Biochemist: The target is the transcriptional repressor DicA from Caballeronia.

Target sequence: MPSVQIRVRQWGEAPDTMGAKLRCLRKDAGLTQQQLADKVGLSVKTIQSVELNVYSPCWQNFTKLAKFFSVSLDWLAE

Starting minibinder: SFFLKGIEFKSVEALRNKLREMIPRLRVMLEKGLNPDVTPDNIEMIRRIVNSDASEQQLKDAFSYAYDLLQ

Here is the predicted structure of the unmutated complex.
Amino acid sequence: MPSVQIRVRQWGEAPDTMGAKLRCLRKDAGLTQQQLADKVGLSVKTIQSVELNVYSPCWQNFTKLAKFFSVSLDWLAE
Amino acid sequence: SFFLKGIEFKSVEALRNKLREMIPRLRVMLEKGLNPDVTPDNIEMIRRIVNSDASEQQLKDAFSYAYDLLQ
């Protein structure tokens, strides 16, 4: 998996919130929101809410997302 | 003024109005099944943001989300 810096460069526009980062990561992986939810064991409503920045995931869910996409916790949270 | 997705917005109110206009377009997309990520729940979440005292950042996030869905 390329570094997060390489992936951001390939997207052309740097996402600046956790939700925007998650959306870019998911679309880059070719996943629907439902498919991501299924793969990480979260509800699709949780994925939608995080991507809209209306919900901050708890540490366990945050960690699941970072590990799934092979990104650092620091980058995803910043 | 500020830019989102290459579109200039003269005010937060202009951004809110644009987002409000996008909601019927998302409903048509849902009805036609054109994007599996468009669901009744996420349209309702966007609608609630538009009709609330949402911050400028919350409106920007909702716009970017809705814009990506409509592509």
């Amino acid at each position: 998996m390329p570094s997060v810096q390489i992936r951001v460069r390939q997207w052309g526009e740097a996402p600046d919130t956790m939700g925007a980062k998650l959306r870019c990561l998911r679309k880059d992986a070719g996943l629907t929101q439902q498919q991501l939810a299924d793969k990480v064991g979260l509800s699709v409503k949780t994925i939608q809410s995080v991507e809209l920045n209306v919900y901050s995931p708890c540490w366990q869910n945050f960690t699941k997302l970072a590990k799934f996409f092979s990104v650092s916790l620091d980058w995803l949270a910043e | 003024s500020f830019f989102l997705k290459g579109i200039e917005f003269k005010s937060v109110e202009a951004l809110r109005n644009k987002l409000r206009e996008m909601i019927p377009r998302l409903r048509v997309m849902l009805e036609k099944g054109l994007n599996p990520d468009v669901t009744p729940d996420n349209i309702e979440m966007i609608r609630r943001i538009v009709n609330s005292d949402a911050s400028e950042q919350q409106l920007k996030d909702a716009f970017s989300y809705a814009y990506d869905l409509l592509q």

Structural biologist: All structures and binding effects discussed here are computed predictions, not laboratory measurements.

Biochemist: What does the binder edit R47K do?

Structural biologist: R47, in helix 2, has no consistent contact with the target. The variant is about level by the score, so the starting design remains the incumbent. Lysine keeps the positive charge and likewise finds no lasting partner, which probably explains the tie.

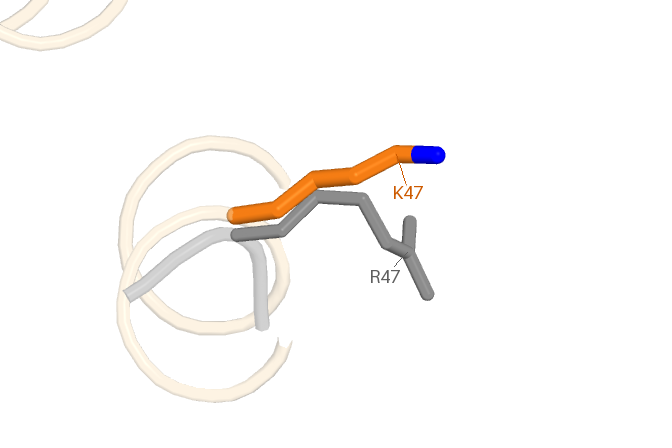
Binder edit R47K, old side chain gray and new orange, with no target residue (otherwise blue) near enough to draw. Each close-up shows one of several predicted models, with close polar atoms joined by dashes; a bond that most other predictions lack is treated as absent in the text.

Biochemist: And P36N+D41E+S64Y?

Structural biologist: Loop residue P36 rests on target T32, D41 in helix 2 forms a salt bridge with target K45, and S64 in helix 3 grazes target R23. The variant is predicted to bind far worse, with no reliable placement on the target. Losing proline's rigidity may loosen the loop, but the edits cannot be separated.

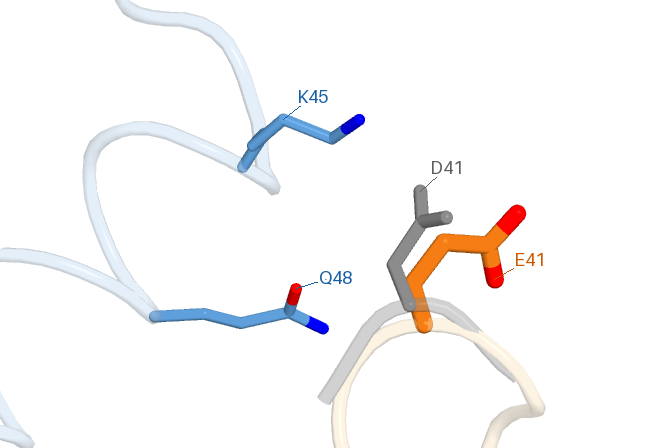
Binder edit D41E beside target K45 and Q48.

Biochemist: What about K5P+N42H+M45S?

Structural biologist: Loop residue K5 brushes target E13. In helix 2, N42 lightly meets target Q33, Q48 and L52, while M45 lies against target K45 and L52. This variant is far inferior by the score. Its docking is uncertain; small, polar serine may leave a hydrophobic patch uncovered, though the other edits could contribute.

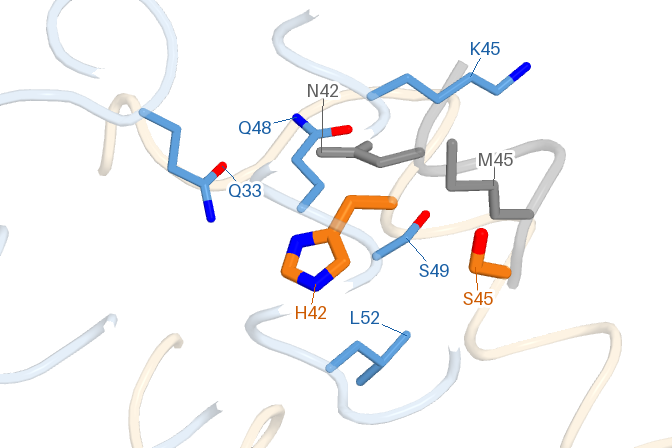
Binder edits M45S and N42H with target Q33, K45, Q48, S49 and L52.

Biochemist: How does M45H fare alone?

Structural biologist: It replaces the methionine lying against target K45 and L52, and is predicted to bind much worse. No dependable complex emerges. A rigid, polar ring probably cannot mould to that leucine as flexible, nonpolar methionine does.

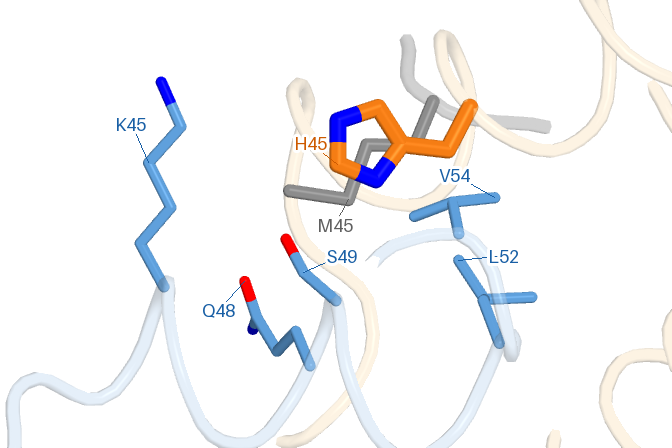
Binder edit M45H among target K45, Q48, S49, L52 and V54.

Biochemist: What happens with T39V?

Structural biologist: Loop residue T39 hydrogen-bonds to target Q48. By the score, the variant is greatly inferior, and its position is unresolved. Valine has nearly threonine's shape but lacks the hydroxyl, suggesting that hydrogen bonding matters here.

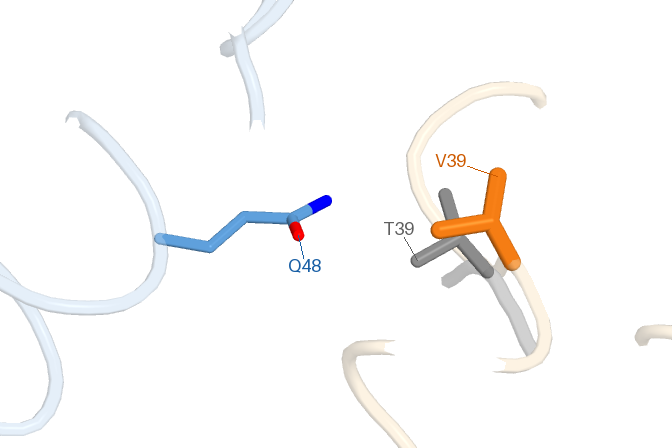
Binder edit T39V next to target Q48.

Biochemist: And S64E?

Structural biologist: S64 only skims target R23. This variant is predicted to bind far better and becomes the incumbent. E64 also just skims that arginine, so the contacts do not explain the gain. Longer-range attraction between opposite charges is one possibility.

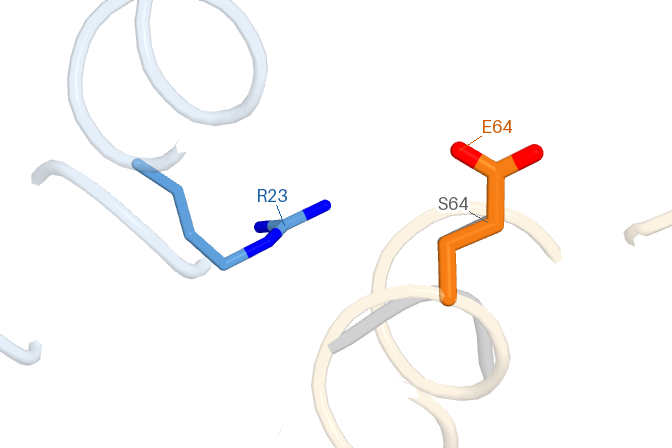
Binder edit S64E near target R23.

Biochemist: With E64 carried forward, what does D37Q+A62I+E64Q do?

Structural biologist: Loop residue D37 forms a salt bridge with target R26, nestles against target T32 and Q33, and hydrogen-bonds to the latter's backbone. In helix 3, A62 grazes target L52, and E64 target R23. The variant is far inferior by the score and has no trustworthy pose. Removing acids near target arginines plausibly costs attraction, though isoleucine's bulk may also matter.

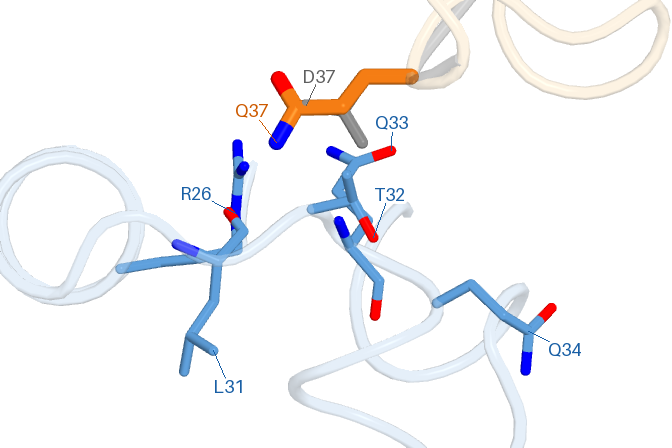
Binder edit D37Q, overlaid on the earlier design's pose, with target R26, T32 and Q33.

Biochemist: How about D41N+I49M+Y65M?

Structural biologist: In the incumbent, D41 only brushes target K45 and Q48, and I49 in helix 2 sits against target L52. Y65 in helix 3 contacts target R23, E51 and L52 and hydrogen-bonds to target Q33. Predicted binding is much worse, with no clear arrangement. Methionine offers neither tyrosine's broad ring nor its hydroxyl, a likely cause that this variant does not isolate.

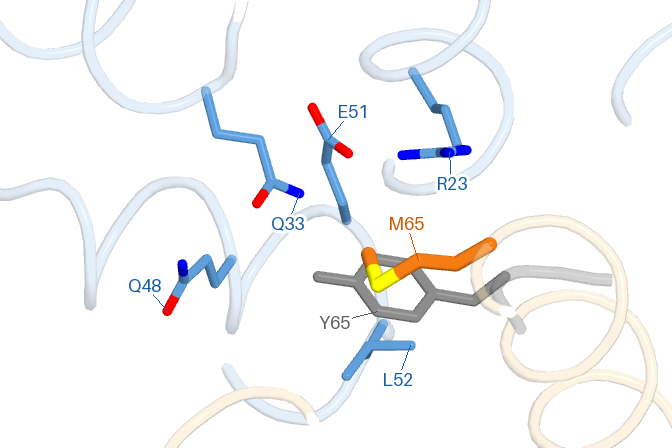
Binder edit Y65M with target R23, Q33, Q48, E51 and L52.

Biochemist: What does E64D give?

Structural biologist: E64 sits at the fringe of target R23. The variant is inferior by the score, so glutamate stays. D64 keeps both the charge and the marginal contact, which suggests that glutamate's extra reach counts, although the contacts show no difference.

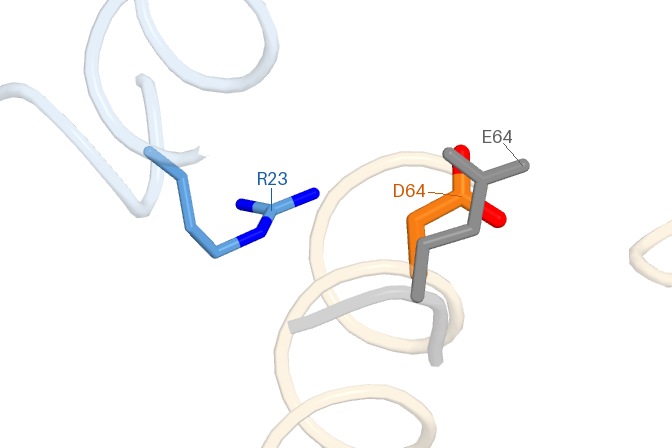
Binder edit E64D beside target R23.

Biochemist: And D37E?

Structural biologist: D37 pairs with target R26 while fitting against target T32 and Q33. The variant is predicted to bind far worse and cannot be placed with confidence. Since the charge is unchanged, the longer side chain probably spoils a geometry that allows both the salt bridge and the backbone hydrogen bond.

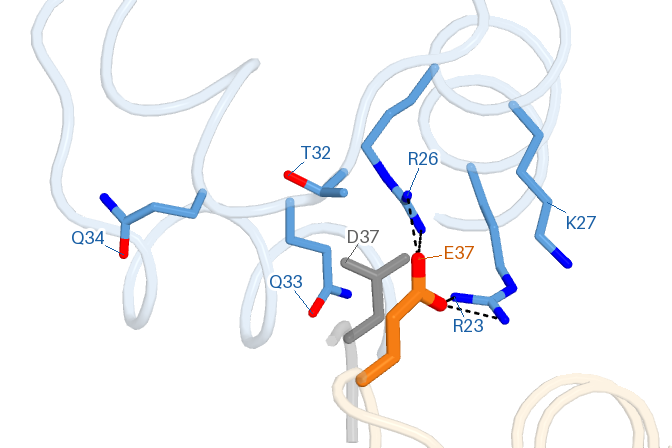
Binder edit D37E with target R26, T32, Q33 and their neighbours.

Biochemist: What about E31K+N42S+D61N?

Structural biologist: E31 in helix 1 has no regular target partner, N42 grazes target Q33 and Q48, and D61 in helix 3 touches and hydrogen-bonds to target N53. The variant is superior by the score and becomes the incumbent, adding these edits to S64E. K31 still has no partner, S42 grazes only target Q48, and N61 rests on target N53 without the hydrogen bond. These contacts offer no clear explanation, and no single edit can take the credit.

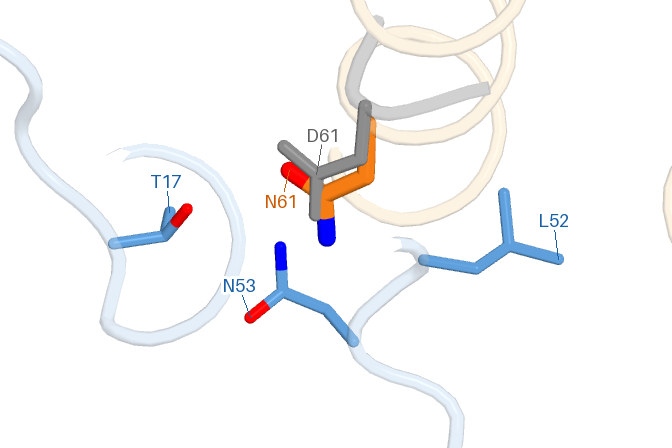
Binder edit D61N with target T17, L52 and N53.

Biochemist: From there, how does M45N+I49L+Y65R do?

Structural biologist: All three old side chains meet target L52; M45 also covers target K45 and Q48, and Y65 reaches target R23, Q33 and E51. The variant is far inferior by the score, with no settled binding mode. It probably loses nonpolar cover over the leucine, and R65 may repel target R23.

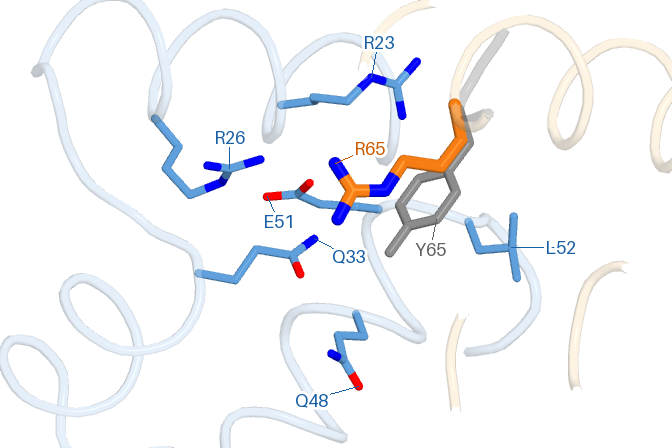
Binder edit Y65R, overlaid on the earlier design's pose, with target R23, Q33, E51 and L52.

Biochemist: And D41G+N61Q+D68S?

Structural biologist: D41 skims target Q48, N61 rests on target N53, and D68 in helix 3 lies against target R23 in a salt bridge. This combination is predicted to bind much worse, and its docking is unreliable. Serine cannot keep the salt bridge and glycine may weaken helix 2, but their shares are unknown.

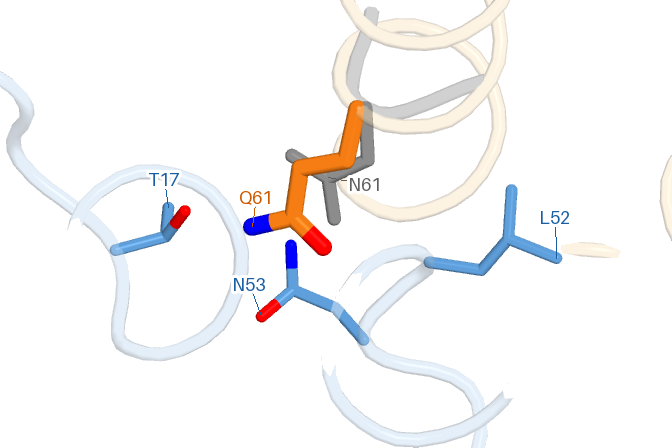
Binder edit N61Q near target T17, L52 and N53.

Biochemist: What comes of D41R+Y65H+D68E?

Structural biologist: D41 brushes target Q48, Y65 spans target R23, Q33, E51 and L52, and D68 pairs with target R23. By the score it is far inferior, and no convincing complex forms. Histidine may be too short to replace tyrosine, while the other edits could disturb charge pairing.

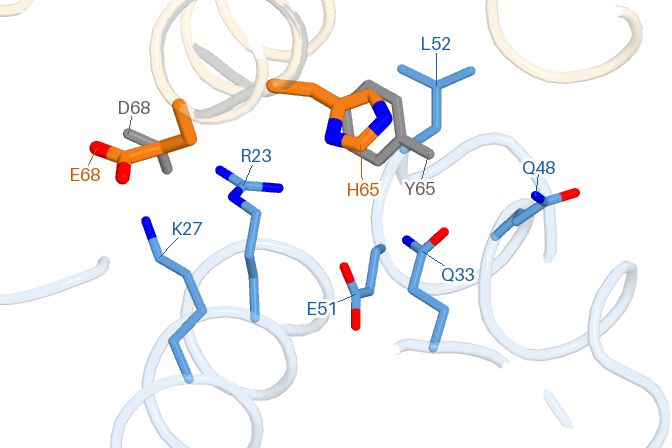
Binder edits Y65H and D68E, overlaid on the earlier design's pose, with target R23, K27, Q33 and L52.

Biochemist: How about P36L+E64L+D68E?

Structural biologist: P36 leans on target T32, while E64 grazes target R23 and D68 bridges to it. The variant is predicted to bind far worse, with its placement in doubt. A looser loop and altered acids around that arginine are both plausible causes.

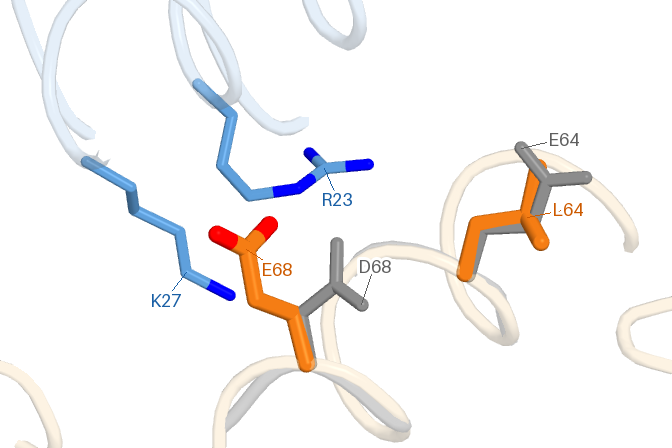
Binder edits D68E and E64L, overlaid on the earlier design's pose, with target R23 and K27.

Biochemist: And I46S+N61L+E64W?

Structural biologist: I46 in helix 2 lightly meets target L52, N61 contacts target N53, and E64 skims target R23. This variant is greatly inferior by the score. S46 still grazes target L52, L61 lies against target P15, A20, L52 and N53, and W64 against target A14, P15, A20, R23 and C24. Binder M45 gains target S49, binder Q57 meets target T17, and binder Q58 hydrogen-bonds to the backbone of target L52. However, binder P36 and D37 lose target T32, and binder Y65 loses target E51. The new hydrophobic residues seem to draw the binder away from its loop anchor, so added contacts need not help.

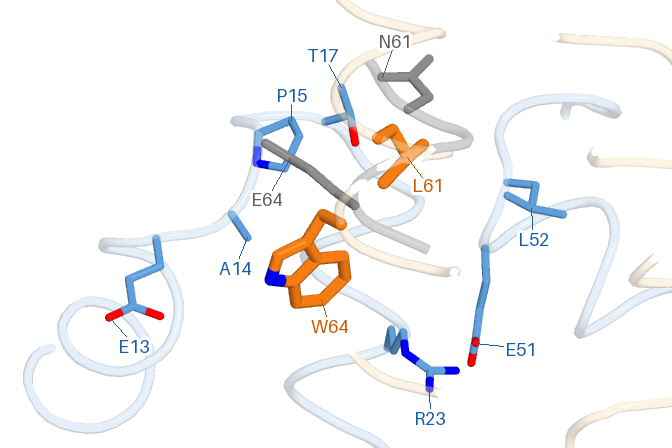
Binder edits N61L and E64W with target A14, P15, R23, L52 and N53.

Biochemist: What does P36W+S42R+N61S do?

Structural biologist: P36 sits on target T32, S42 brushes target Q48, and N61 meets target N53. Predicted binding is much worse, and the pose is undetermined. Tryptophan and arginine may crowd sites held by small residues, though neither is tried alone.

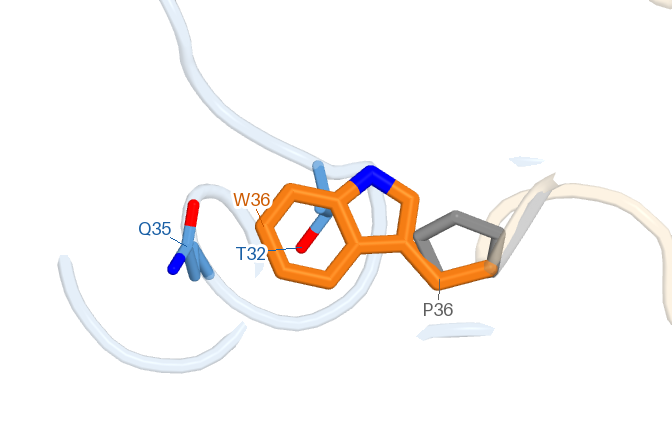
Binder edit P36W, overlaid on the earlier design's pose, with target T32 and Q35.

Biochemist: And D68E by itself?

Structural biologist: D68 holds a salt bridge with target R23. The variant is far inferior by the score. E68 still touches that arginine, but its salt bridge moves to target K27, and binder Y65 loses contact with target R23. The extra length apparently disrupts this cluster, which may also contribute in the earlier variants containing D68E.

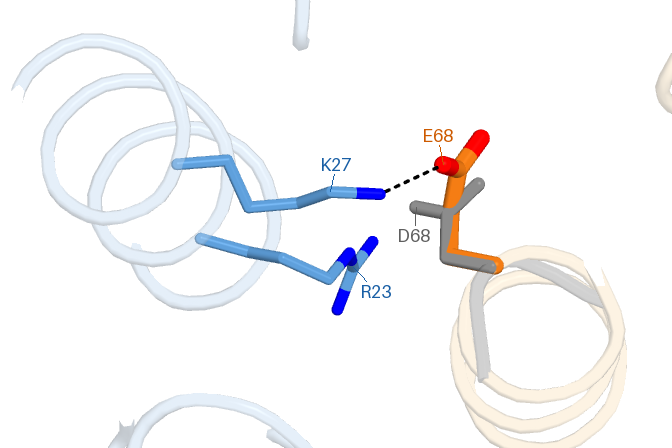
Binder edit D68E with target R23 and K27.

Biochemist: What about K5Y+T39L+Y65Q?

Structural biologist: K5 grazes target E13, T39 hydrogen-bonds to target Q48, and Y65 bonds to target Q33 while covering target R23, E51 and L52. The variant is predicted to bind far worse and lacks a credible pose. Losing both hydroxyls and the ring at 65 probably matters, consistent with T39V.

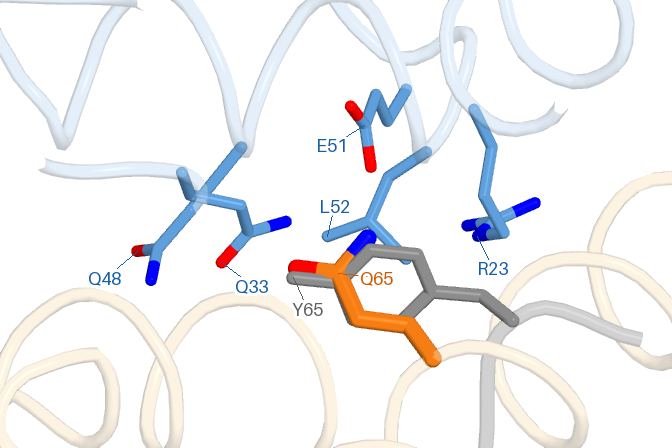
Binder edit Y65Q among target R23, Q33, Q48, E51 and L52.

Biochemist: Which design is best overall?

Structural biologist: The incumbent carrying E31K+N42S+D61N+S64E, which is predicted to bind far better than the start and has a confidently modelled interface.

Final sequence: SFFLKGIEFKSVEALRNKLREMIPRLRVMLKKGLNPDVTPDSIEMIRRIVNSDASEQQLKNAFEYAYDLLQ

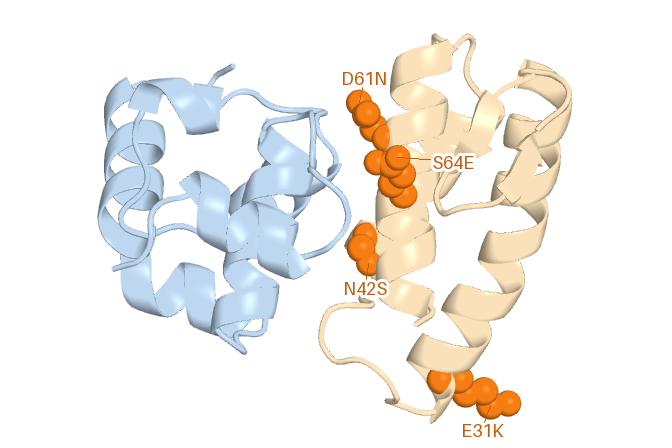
The final complex, target pale blue and binder pale orange, with side chains that differ from the start as orange spheres.

Biochemist: So what does this target want from a binder?

Structural biologist: The predictions favor precisely sized polar groups around a nonpolar patch. In the binder's loop, that means aspartate at 37 for target R26 and the backbone of target Q33, threonine at 39 for target Q48, and probably proline at 36 against target T32. Binder M45, I49 and Y65 cover target L52, with the tyrosine also bonding to target Q33, while binder N61 rests on target N53. Near target R23, they favor glutamate at binder position 64 and aspartate at 68. Support for binder positions 36, 49, 61 and 65 comes only from contacts and combined edits.

The predictions argue against polar replacements at 45, losing the hydroxyl at 39, and adding hydrophobic bulk at the expense of the loop's contacts. They also discourage treating aspartate and glutamate as interchangeable: at binder positions 37, 64 and 68, the same charge at a different length is predicted to bind worse.